The target was a DUF5348 domain-containing protein from Thermanaerothrix.

Target sequence: MGHRVEVILRTQGGRQLPWMVVHQGRVLPITEWGRAWVDWDGEHYLVRLEGQICELWHNTAETVWYLRDVAGSTHPA

Starting antibody Fv, numbered sequentially along each chain: VH: EVQLQQSGPELVQPGASVKISCKTSGYTFTKRYIHWVKQSHGKSLEWIGGITPYYGYTSYKQSFKDKATLTVDKSSSTAYMELNSLTSEDSAVYYCATSRLKYWGQGTLVTVSA VL: DILLTQSPAILSVSPGERVSFSCRASQSVFEVLHWFQQRINGSPRLLIEYASKLLSGIPSRFSGSGSGTDFTLTINSVESEDIADYYCQQDFKYPLTFGSGTKLEIK

Predicted structure:
């Protein structure tokens, strides 16, 4: 149920971390960062965009970023 | 159905170690994060840490970094937590859980004799 | 670490009454706050995720509300099977943390 997005990365502490999200031609700043984790399907970040908490997912196999509402996930819990 | 079956109760002496197992079934073991949680008698739940079974990457609450060691065995779909240098403060029920804490094992009572 | 403060420690109510459980976070967790039930000798049971989203199979008498730092779990008509401890848990930042719990007693 996630939407494909582009992500602008920024180097922090020697790591490339998500900084901004590009969705439908709009550049949206990440205003808050929650936890991040690595799972079998890639890297996952809780981020705040446009006043909402979302999950930002970097699918490692596809090399593609997805954005979803935390309430609307289709992934197993 | 998702199930987590933990090893049985442990009665141990101070200074010893214990290794608790958490055997999973009903889902693809490598696809879900495994959490470990401590509950001392009459106290709240305390997150110890967790492990990504696919990669073996661990995350620990700071207070447990020198106490707990989390591992997995992919071939048996089993997660393990080893607690070392046990004291009476480690006496508790220990849980494993998966799927963002939706599915829980039955708990393992560890009693460290005085 | 994000501290979750639950109040009161004990709620004592009659069957059929409406009861509310309070959870306050030491800093904003936005809506990333979950509620658990734990019956005596049982494992924790997830009731509500993301402040207000009732899990499948949980009775509709349970509901949740709140965001930021102030959260409420409500049972609109308490039943005897609801005797349990109730915990809030934040999932916004590591380490994951739980509240101290509220024990529900039925008169």
């Amino acid at each position: 149920m996630g939407h494909r997005v582009e992500v602008i990365l920024r180097t922090q502490g020697g790591r490339q971390l998500p900084w901004m999200v590009v969705h439908q031609g709009r550049v949206l700043p990440i205003t808050e960062w929650g936890r991040a984790w690595v799972d079998w399907d890639g890297e996952h970040y809780l981020v705040r965009l446009e006043g909402q908490i979302c999950e930002l997912w970097h699918n490692t196999a596809e090399t593609v970023w997805y954005l979803r509402d935390v309430a609307g996930s289709t992934h197993p819990a | 159905e998702v199930q987590l079956q933990q090893s049985g109760p442990e009665l141990v002496q101070p200074g010893a170690s214990v290794k608790i197992s958490c055997k999973t079934s009903g889902y693809t073991f490598t696809k879900r994060y495994i959490h470990w949680v401590k509950q001392s008698h009459g106290k709240s739940l305390e997150w110890i840490g967790g492990i990504t079974p696919y990669y073996g990457y661990t995350s620990y609450k700071q207070s447990f970094k020198d106490k707990a060691t989390l591992t997995v065995d992919k071939s048996s779909s089993t997660a393990y937590m080893e607690l070392n240098s046990l004291t009476s403060e480690d006496s508790a029920v220990y849980y494993c859980a998966t799927s963002r804490l939706k599915y829980w094992g039955q708990g393992t009572l560890v009693t460290v004799s005085a | 670490d994000i501290l979750l403060t639950q109040s009161p420690a004990i709620l004592s109510v009659s069957p059929g009454e409406r009861v509310s459980f309070s959870c306050r976070a030491s800093q904003s967790v936005f809506e990333v706050l979950h509620w658990f039930q734990q019956r005596i000798n049982g494992s924790p049971r997830l009731l509500i995720e993301y402040a207000s989203k009732l899990l499948s199979g949980i009775p509709s008498r349970f509901s949740g509300s709140g965001s930021g730092t102030d959260f409420t779990l409500t049972i609109n008509s308490v039943e005897s099977e609801d005797i349990a401890d109730y915990y809030c848990q934040q999932d916004f930042k590591y380490p994951l943390t739980f509240g101290s719990g509220t024990k529900l007693e039925i008169k």

All structures and effects on binding described here were computed, and none has been tested experimentally.

The first candidate carried light-chain Phe92Tyr, in CDR-L3. The phenylalanine lay against target Trp33, Gly34 and Ile53, and its backbone was hydrogen-bonded to that of target Arg35. The replacement was expected to weaken binding greatly, and the starting design remained the reference. Tyrosine gained a hydrogen bond to the Trp33 backbone but lost contact with Ile53, while heavy-chain Thr52 lost its hold on target Val38 and Asp39. The added hydroxyl may have drawn the ring away from a nonpolar surface, at a cost the new bond did not repay.

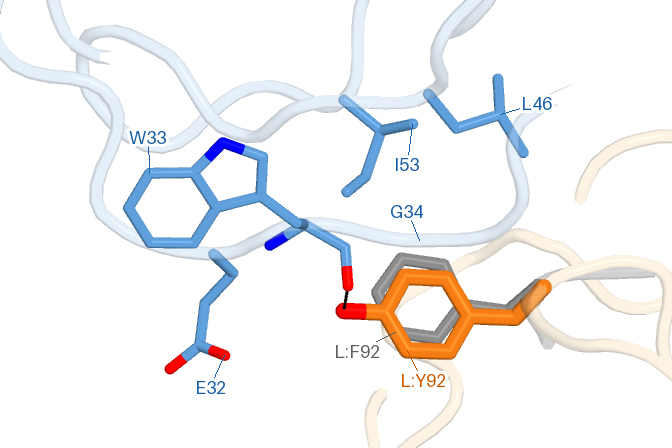
Light-chain Phe92Tyr beside target Trp33, Gly34 and Ile53, with the old side chain in gray, the new one in orange and target residues in blue. Throughout, dashed lines are the polar contacts of just the one model drawn; the discussion ignores those that don't recur across predictions.

The second candidate combined heavy-chain Tyr33Arg + light-chain Leu96Ile. The tyrosine, in CDR-H1, only grazed target Asp39, as the CDR-L3 leucine did target Arg35. Predicted affinity improved, and this candidate became the reference. Heavy-chain Arg33 rested against target Trp37, light-chain Ile96 made no lasting contact, and light-chain Asp91 drew closer against Arg35. Arginine can lie along an indole ring, and its charge suits the neighborhood of Asp39, although the two replacements were not tested separately.

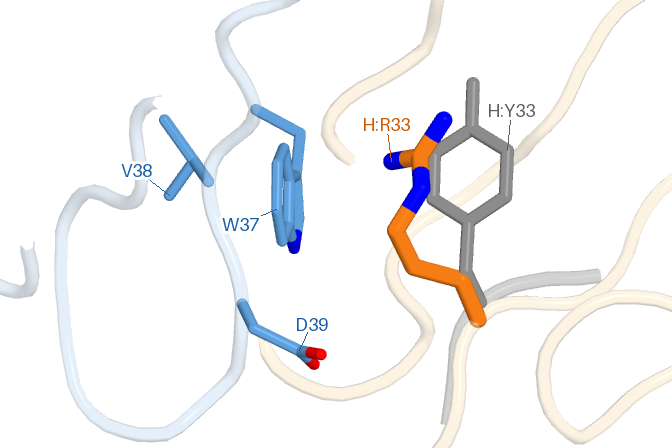
Heavy-chain Tyr33Arg with target Trp37, Val38 and Asp39.

Heavy-chain Tyr55Phe + light-chain Val32Asn came next. The CDR-H2 tyrosine covered target Val38, Asp39 and Trp40 and hydrogen-bonded to the Trp40 backbone, while the CDR-L1 valine touched target Ile53. The pair produced much weaker predicted binding and was discarded. The complex could not be modeled reliably, so no new contacts could be assigned. One replacement removed a hydroxyl and the other set a polar amide beside a hydrocarbon side chain, but this candidate alone could not show which mattered.

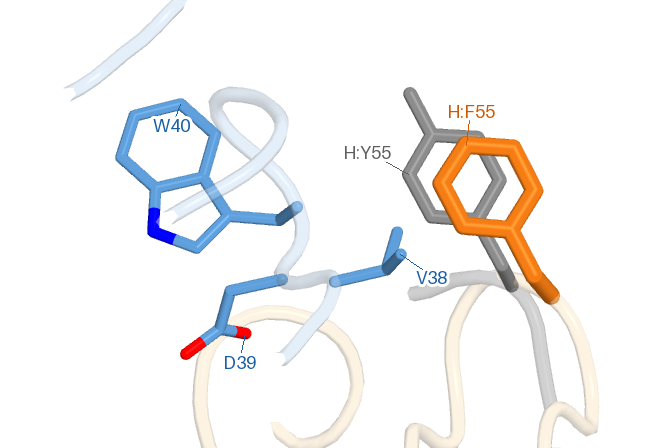
Heavy-chain Tyr55Phe with target Val38, Asp39 and Trp40.

Light-chain Phe30Glu + Phe92Glu exchanged two aromatic rings for carboxylates. Phe30, in CDR-L1, had contacted target Glu32, Arg48 and Ile53, and Phe92 had contacted Gly34 and Ile53. With both included, the binder was predicted to fall far short of the reference, which was retained. No dependable binding arrangement emerged. Stripping nonpolar cover from Ile53 and bringing negative charge near Glu32 were both plausible penalties.

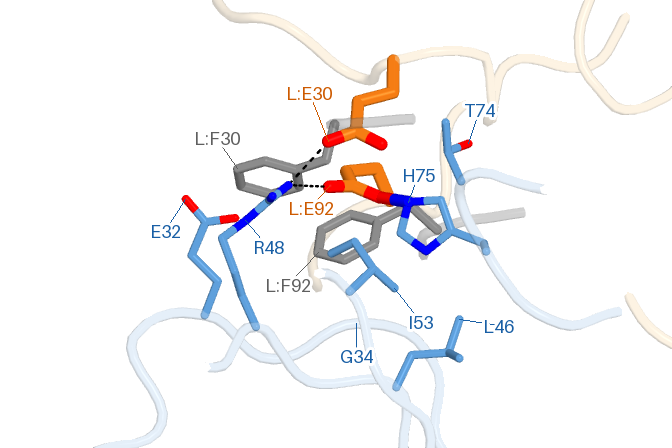
Light-chain Phe30Glu + Phe92Glu with target Glu32, Gly34, Arg48 and Ile53.

The fifth candidate carried heavy-chain Thr52Ile, in CDR-H2, where threonine touched target Val38 and Asp39 and hydrogen-bonded to the Val38 backbone. The replacement was expected to weaken binding and was not kept. Isoleucine touched both residues but could not form the bond. Heavy-chain Arg33 bonded to that backbone instead, and light-chain Glu31 lost contact with target Ile53. A larger, wholly nonpolar side chain probably fitted poorly so close to the target's main chain.

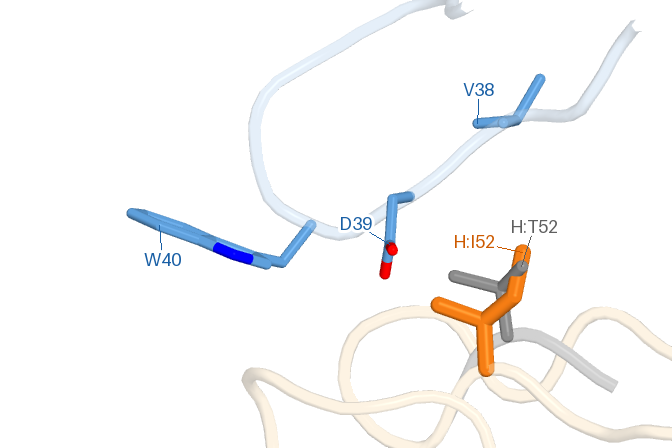
Heavy-chain Thr52Ile with target Val38, Asp39 and Trp40.

In light-chain Phe30Met + Tyr50Glu, the residues replaced were the phenylalanine over target Glu32, Arg48 and Ile53 and a CDR-L2 tyrosine against target Val70 and Ala71. Modeled affinity was sharply reduced, and the reference stood. Methionine kept Arg48 and Ile53 but not Glu32, and glutamate merely brushed Val70 and Ser73. Light-chain Glu31 and Lys53 also lost their contacts with Ile53 and Ala71, respectively. Broad rings seemed to cover these surfaces better than flexible or charged side chains, though the loss could not be apportioned.

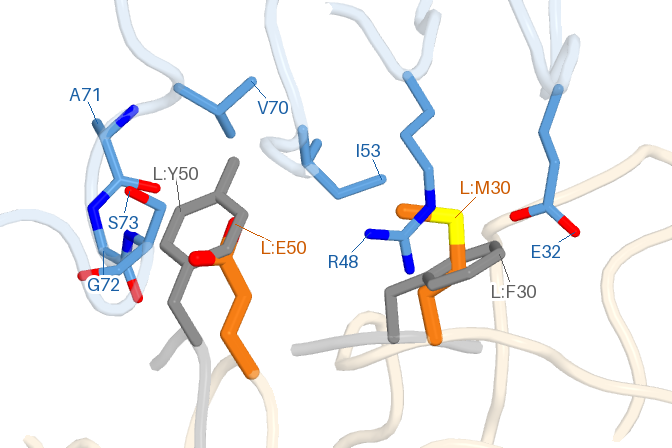
Light-chain Phe30Met + Tyr50Glu with target Glu32, Arg48, Ile53, Val70 and Ala71.

Light-chain Phe92His altered only the ring that lay on target Gly34 and Ile53. It yielded far weaker binding in the model and was set aside. The antibody could not be placed on the target with any certainty. Histidine is aromatic but smaller and more polar than phenylalanine, which suggested, as tyrosine had, that this site needed hydrophobic surface and that a ring alone was not enough.

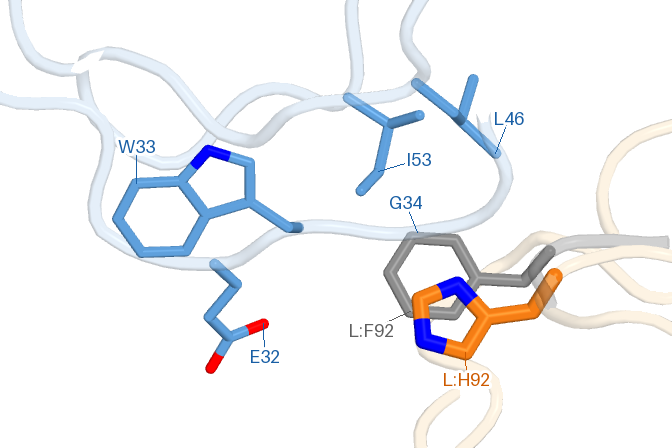
Light-chain Phe92His with target Trp33, Gly34, Leu46 and Ile53.

The eighth candidate was light-chain Val32Trp + Lys53His. The valine touched target Ile53, and the CDR-L2 lysine lay against target Ala71 and hydrogen-bonded to its backbone. A binder carrying both was predicted to underperform the reference by a wide margin, so neither was adopted. Tryptophan reached target Leu46, Ile53 and Val70, but histidine held no stable contact, and light-chain Glu31 and Tyr50 parted from Ile53 and Val70, respectively. The indole may have crowded out its neighbors, and the loss of the lysine's bond may also have counted.

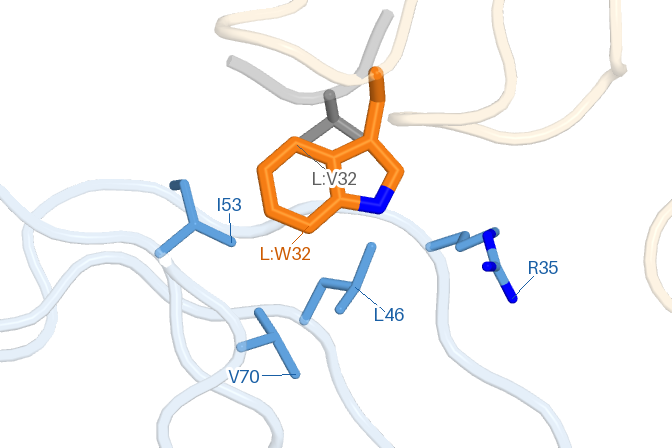
Light-chain Val32Trp with target Arg35, Leu46, Ile53 and Val70.

Heavy-chain Tyr54Arg replaced a CDR-H2 residue whose only partner was target Trp40. It was expected to improve binding and was carried into a new reference. Arginine kept the Trp40 contact and added a hydrogen bond to its backbone. Heavy-chain Arg33 also settled against target Asp39, which heavy-chain Tyr55 no longer touched. The gain plausibly arose because a long side chain ending in hydrogen-bond donors could engage both the tryptophan and the main chain of this loop.

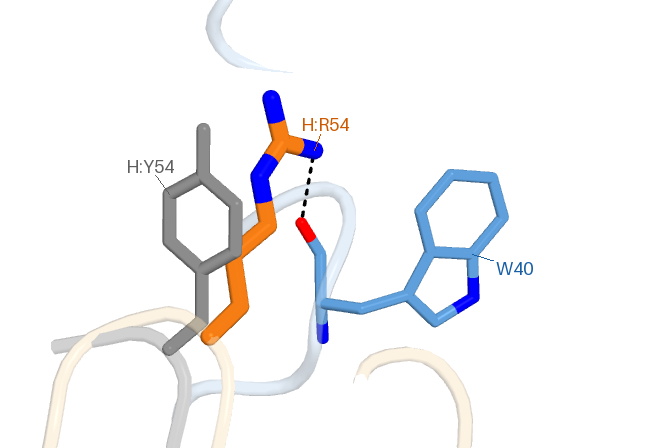
Heavy-chain Tyr54Arg with target Trp40.

The tenth candidate joined light-chain Glu31Leu + Asp91Gly. The CDR-L1 glutamate touched target Ile53, while the CDR-L3 aspartate held target Arg35 through close contact, a salt bridge and a backbone hydrogen bond. Computed affinity fell steeply, and the reference was unchanged. Leucine found no consistent partner, and glycine preserved only the backbone bond. Contacts also disappeared between heavy-chain Arg33 and target Asp39, and between light-chain Lys93 and target Gly34. Removing the countercharge to Arg35 was the likeliest cause, and glycine may additionally have loosened the loop.

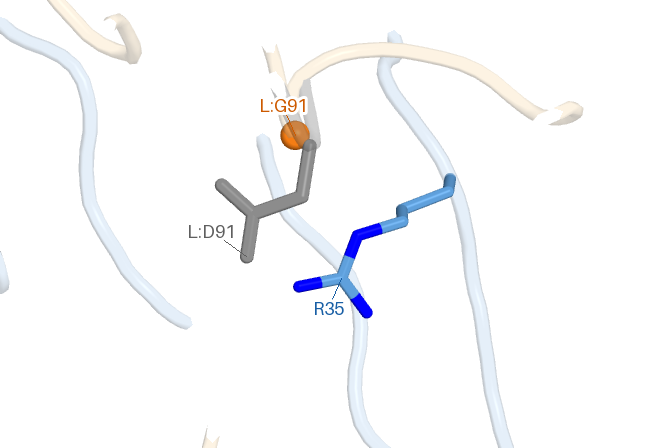
Light-chain Asp91Gly with target Arg35.

Heavy-chain Lys31Arg + Thr52Asn + Tyr57Val followed. The CDR-H1 lysine touched target Trp40, the threonine bonded to the Val38 backbone and touched Asp39, and the CDR-H2 tyrosine lay on Val38. Together the replacements produced weaker predicted binding, and the candidate was dropped. Each new residue reproduced the interactions of its predecessor, so the contacts did not explain the decline.

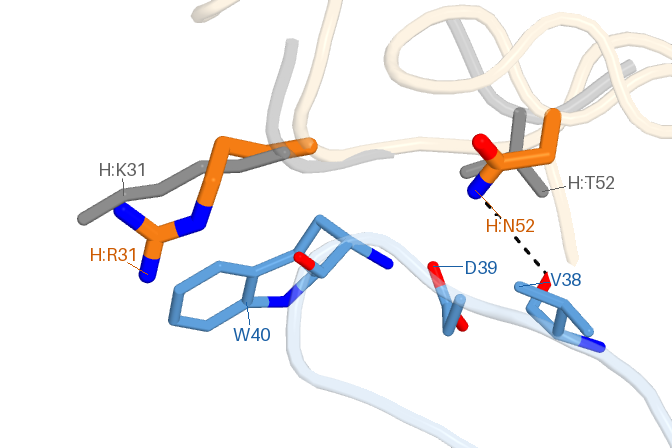
Heavy-chain Lys31Arg + Thr52Asn with target Val38, Asp39 and Trp40.

The twelfth candidate comprised heavy-chain Thr30Val + light-chain Phe92Glu + light-chain Lys93Gln. The CDR-H1 threonine scarcely reached target Trp40, the phenylalanine covered target Trp33, Gly34 and Ile53, and the CDR-L3 lysine touched Gly34. With these included, the binder was expected to trail far behind the reference, which again stood. Modeling gave no trustworthy complex. Glutamate at position 92 had now accompanied this outcome twice, consistent with a site intolerant of charge, although it was never tried alone.

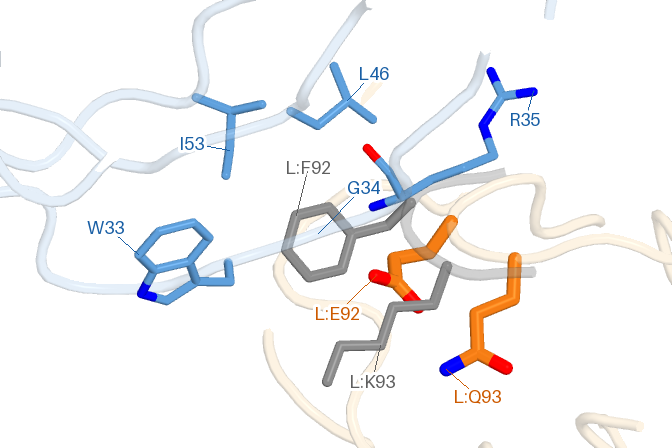
Light-chain Phe92Glu + Lys93Gln with target Trp33, Gly34, Arg35 and Ile53.

Heavy-chain Lys31Arg + heavy-chain Tyr57Val + light-chain Phe92Trp changed the residues touching, in turn, target Trp40, Val38 and the patch of Trp33, Gly34 and Ile53. The combination was expected to improve binding, and all three replacements entered the reference. Heavy-chain Arg31 and Val57 simply maintained the earlier contacts. Light-chain Trp92 kept those of phenylalanine, including the backbone bond to target Arg35, and extended to Glu32, Leu46 and Val47. A larger, mostly nonpolar ring filling this patch was the most plausible source of the gain. The two heavy-chain replacements had also appeared in the eleventh candidate, which cast suspicion on Thr52Asn there, but neither comparison isolated a single change.

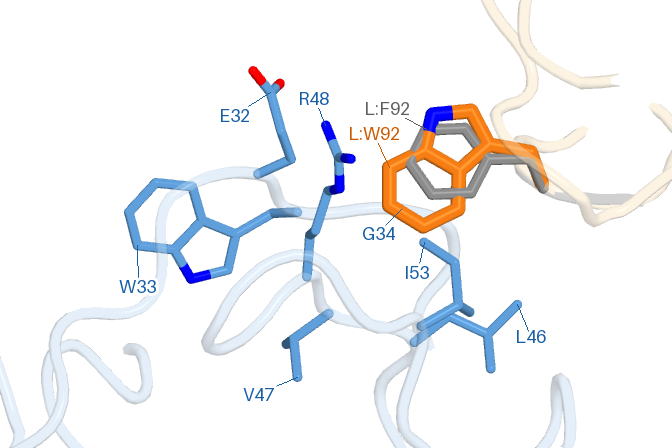
Light-chain Phe92Trp with target Glu32, Trp33, Gly34, Leu46, Val47 and Ile53.

Light-chain Glu31Leu was then examined alone, the glutamate by now making only glancing contact with target Ile53 and Ala71. Predicted affinity was essentially unchanged, and the reference was kept. Leucine just skimmed Ile53 and Val70, and light-chain Lys53 lost a hydrogen bond to the Val70 backbone. Position 31 thus appeared peripheral, which strengthened the case against Asp91Gly in the tenth candidate, although the background had since changed.

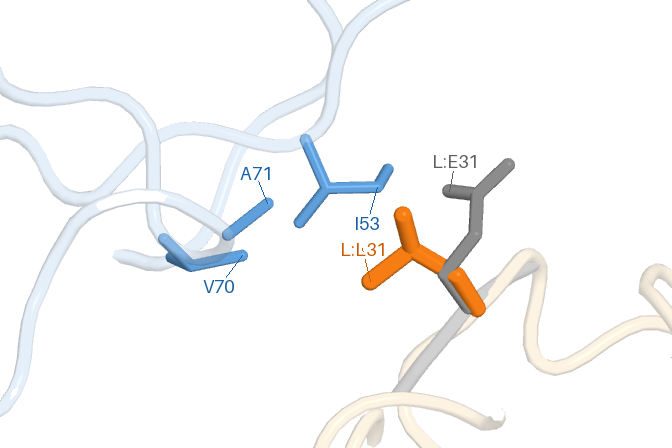
Light-chain Glu31Leu with target Ile53, Val70 and Ala71.

The fifteenth candidate paired heavy-chain Thr52Asn + light-chain Trp92Asn. The threonine bonded to the target Val38 backbone and touched Asp39, and the tryptophan spanned the patch from Glu32 to Ile53 just described. The result was much weaker modeled binding, and neither replacement was retained. The antibody shifted on the target, with heavy-chain Asn52 bonding to Asp39 and light-chain Asn92 keeping only a bond to the Arg35 backbone. Heavy-chain Arg33 traded its packing on Trp37 and Asp39 for a salt bridge to Asp39, heavy-chain Arg54 lost its bond to Trp40, and light-chain Phe30 reached Gly34 and Leu46. The new interactions apparently could not make up for those lost, most conspicuously the indole's.

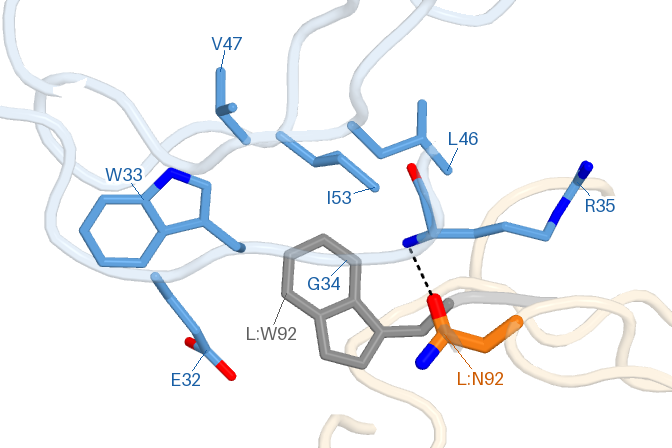
Light-chain Trp92Asn with target Trp33, Gly34, Arg35, Leu46 and Ile53.

Heavy-chain Thr52Ser + Arg54Lys + Tyr55Trp reworked CDR-H2. The threonine bonded to the target Val38 backbone, the arginine and tyrosine each touched Trp40 and bonded to its backbone, and the tyrosine also touched Val38. With all three included, the binder was predicted to track the reference closely and did not displace it. Serine made only faint contacts, and lysine touched Trp40 without the hydrogen bond. Tryptophan, however, lay on Trp40 and bonded to the backbones of Asp39 and Trp40, while heavy-chain Arg33 bonded to that of Val38. Gains and losses may have balanced. The tolerance of serine hinted that small size mattered more at position 52 than the hydrogen bond itself.

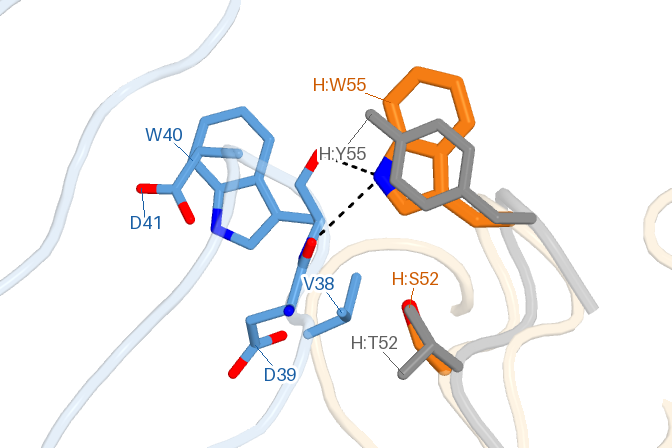
Heavy-chain Thr52Ser + Tyr55Trp with target Val38, Asp39 and Trp40.

Heavy-chain Tyr55Leu removed the ring that contacted target Val38 and Trp40, along with its bond to the Trp40 backbone. It was expected to leave binding about as it was, and the reference stayed. Leucine only brushed Val38 and Asp39, so the tyrosine seemed to contribute less than its contacts implied. This made light-chain Val32Asn the likelier cause of the third candidate's decline, with the caveat that heavy-chain Arg54 had since begun bonding to the same backbone.

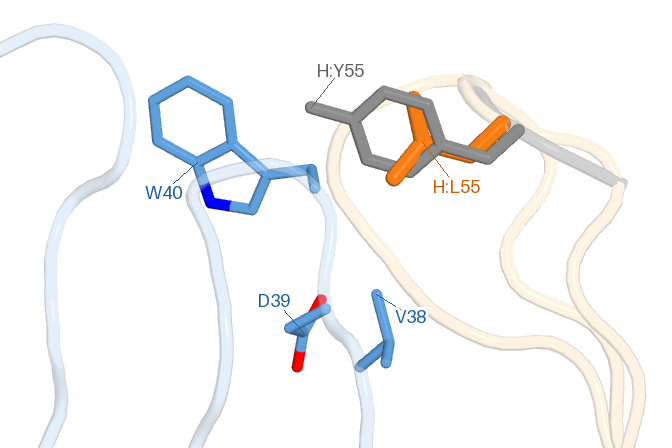
Heavy-chain Tyr55Leu with target Val38, Asp39 and Trp40.

The best design overall was the thirteenth candidate, which had a confidently modeled interface and was predicted to bind far better than the starting antibody. It carried heavy-chain Lys31Arg + Tyr33Arg + Tyr54Arg + Tyr57Val and light-chain Phe92Trp + Leu96Ile.

Its sequence was: VH: EVQLQQSGPELVQPGASVKISCKTSGYTFTRRRIHWVKQSHGKSLEWIGGITPRYGVTSYKQSFKDKATLTVDKSSSTAYMELNSLTSEDSAVYYCATSRLKYWGQGTLVTVSA VL: DILLTQSPAILSVSPGERVSFSCRASQSVFEVLHWFQQRINGSPRLLIEYASKLLSGIPSRFSGSGSGTDFTLTINSVESEDIADYYCQQDWKYPITFGSGTKLEIK

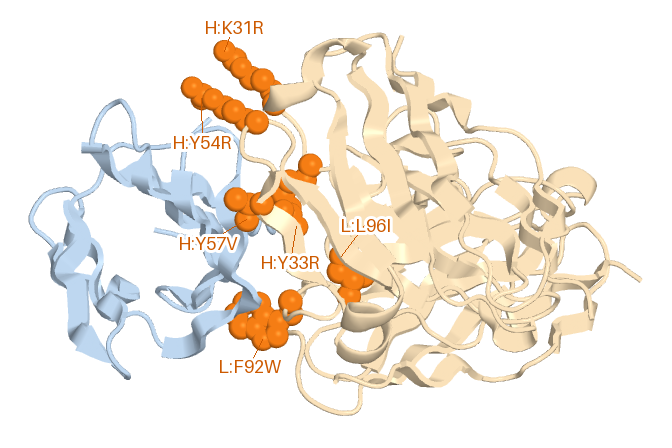
The whole final complex, with the target in pale blue, the binder in pale orange and side chains that differ from the start as orange spheres.

Taken together, the predictions favored a large hydrophobic ring at light-chain position 92, with tryptophan covering target Gly34, Leu46, Val47 and Ile53 while its backbone bonded to Arg35. Beside it they favored light-chain Asp91 as the countercharge to Arg35. They also supported keeping light-chain Phe30 and the compact Val32 on Ile53, and Tyr50 and Lys53 at target Val70 and Ala71, although these were only changed in combinations. Along target Trp37 to Trp40, they favored arginine at heavy-chain position 54 and, less directly, at 33, with a small hydroxyl-bearing residue at 52. Heavy-chain position 55 and light-chain position 31 appeared permissive.

The predictions disfavored tyrosine, histidine, glutamate or asparagine at light-chain position 92, loss of the acid at 91, polar or very bulky side chains at 32, and anything larger than threonine at heavy-chain position 52. An added hydrogen bond was not expected to compensate for uncovering the target's hydrophobic patch around Ile53.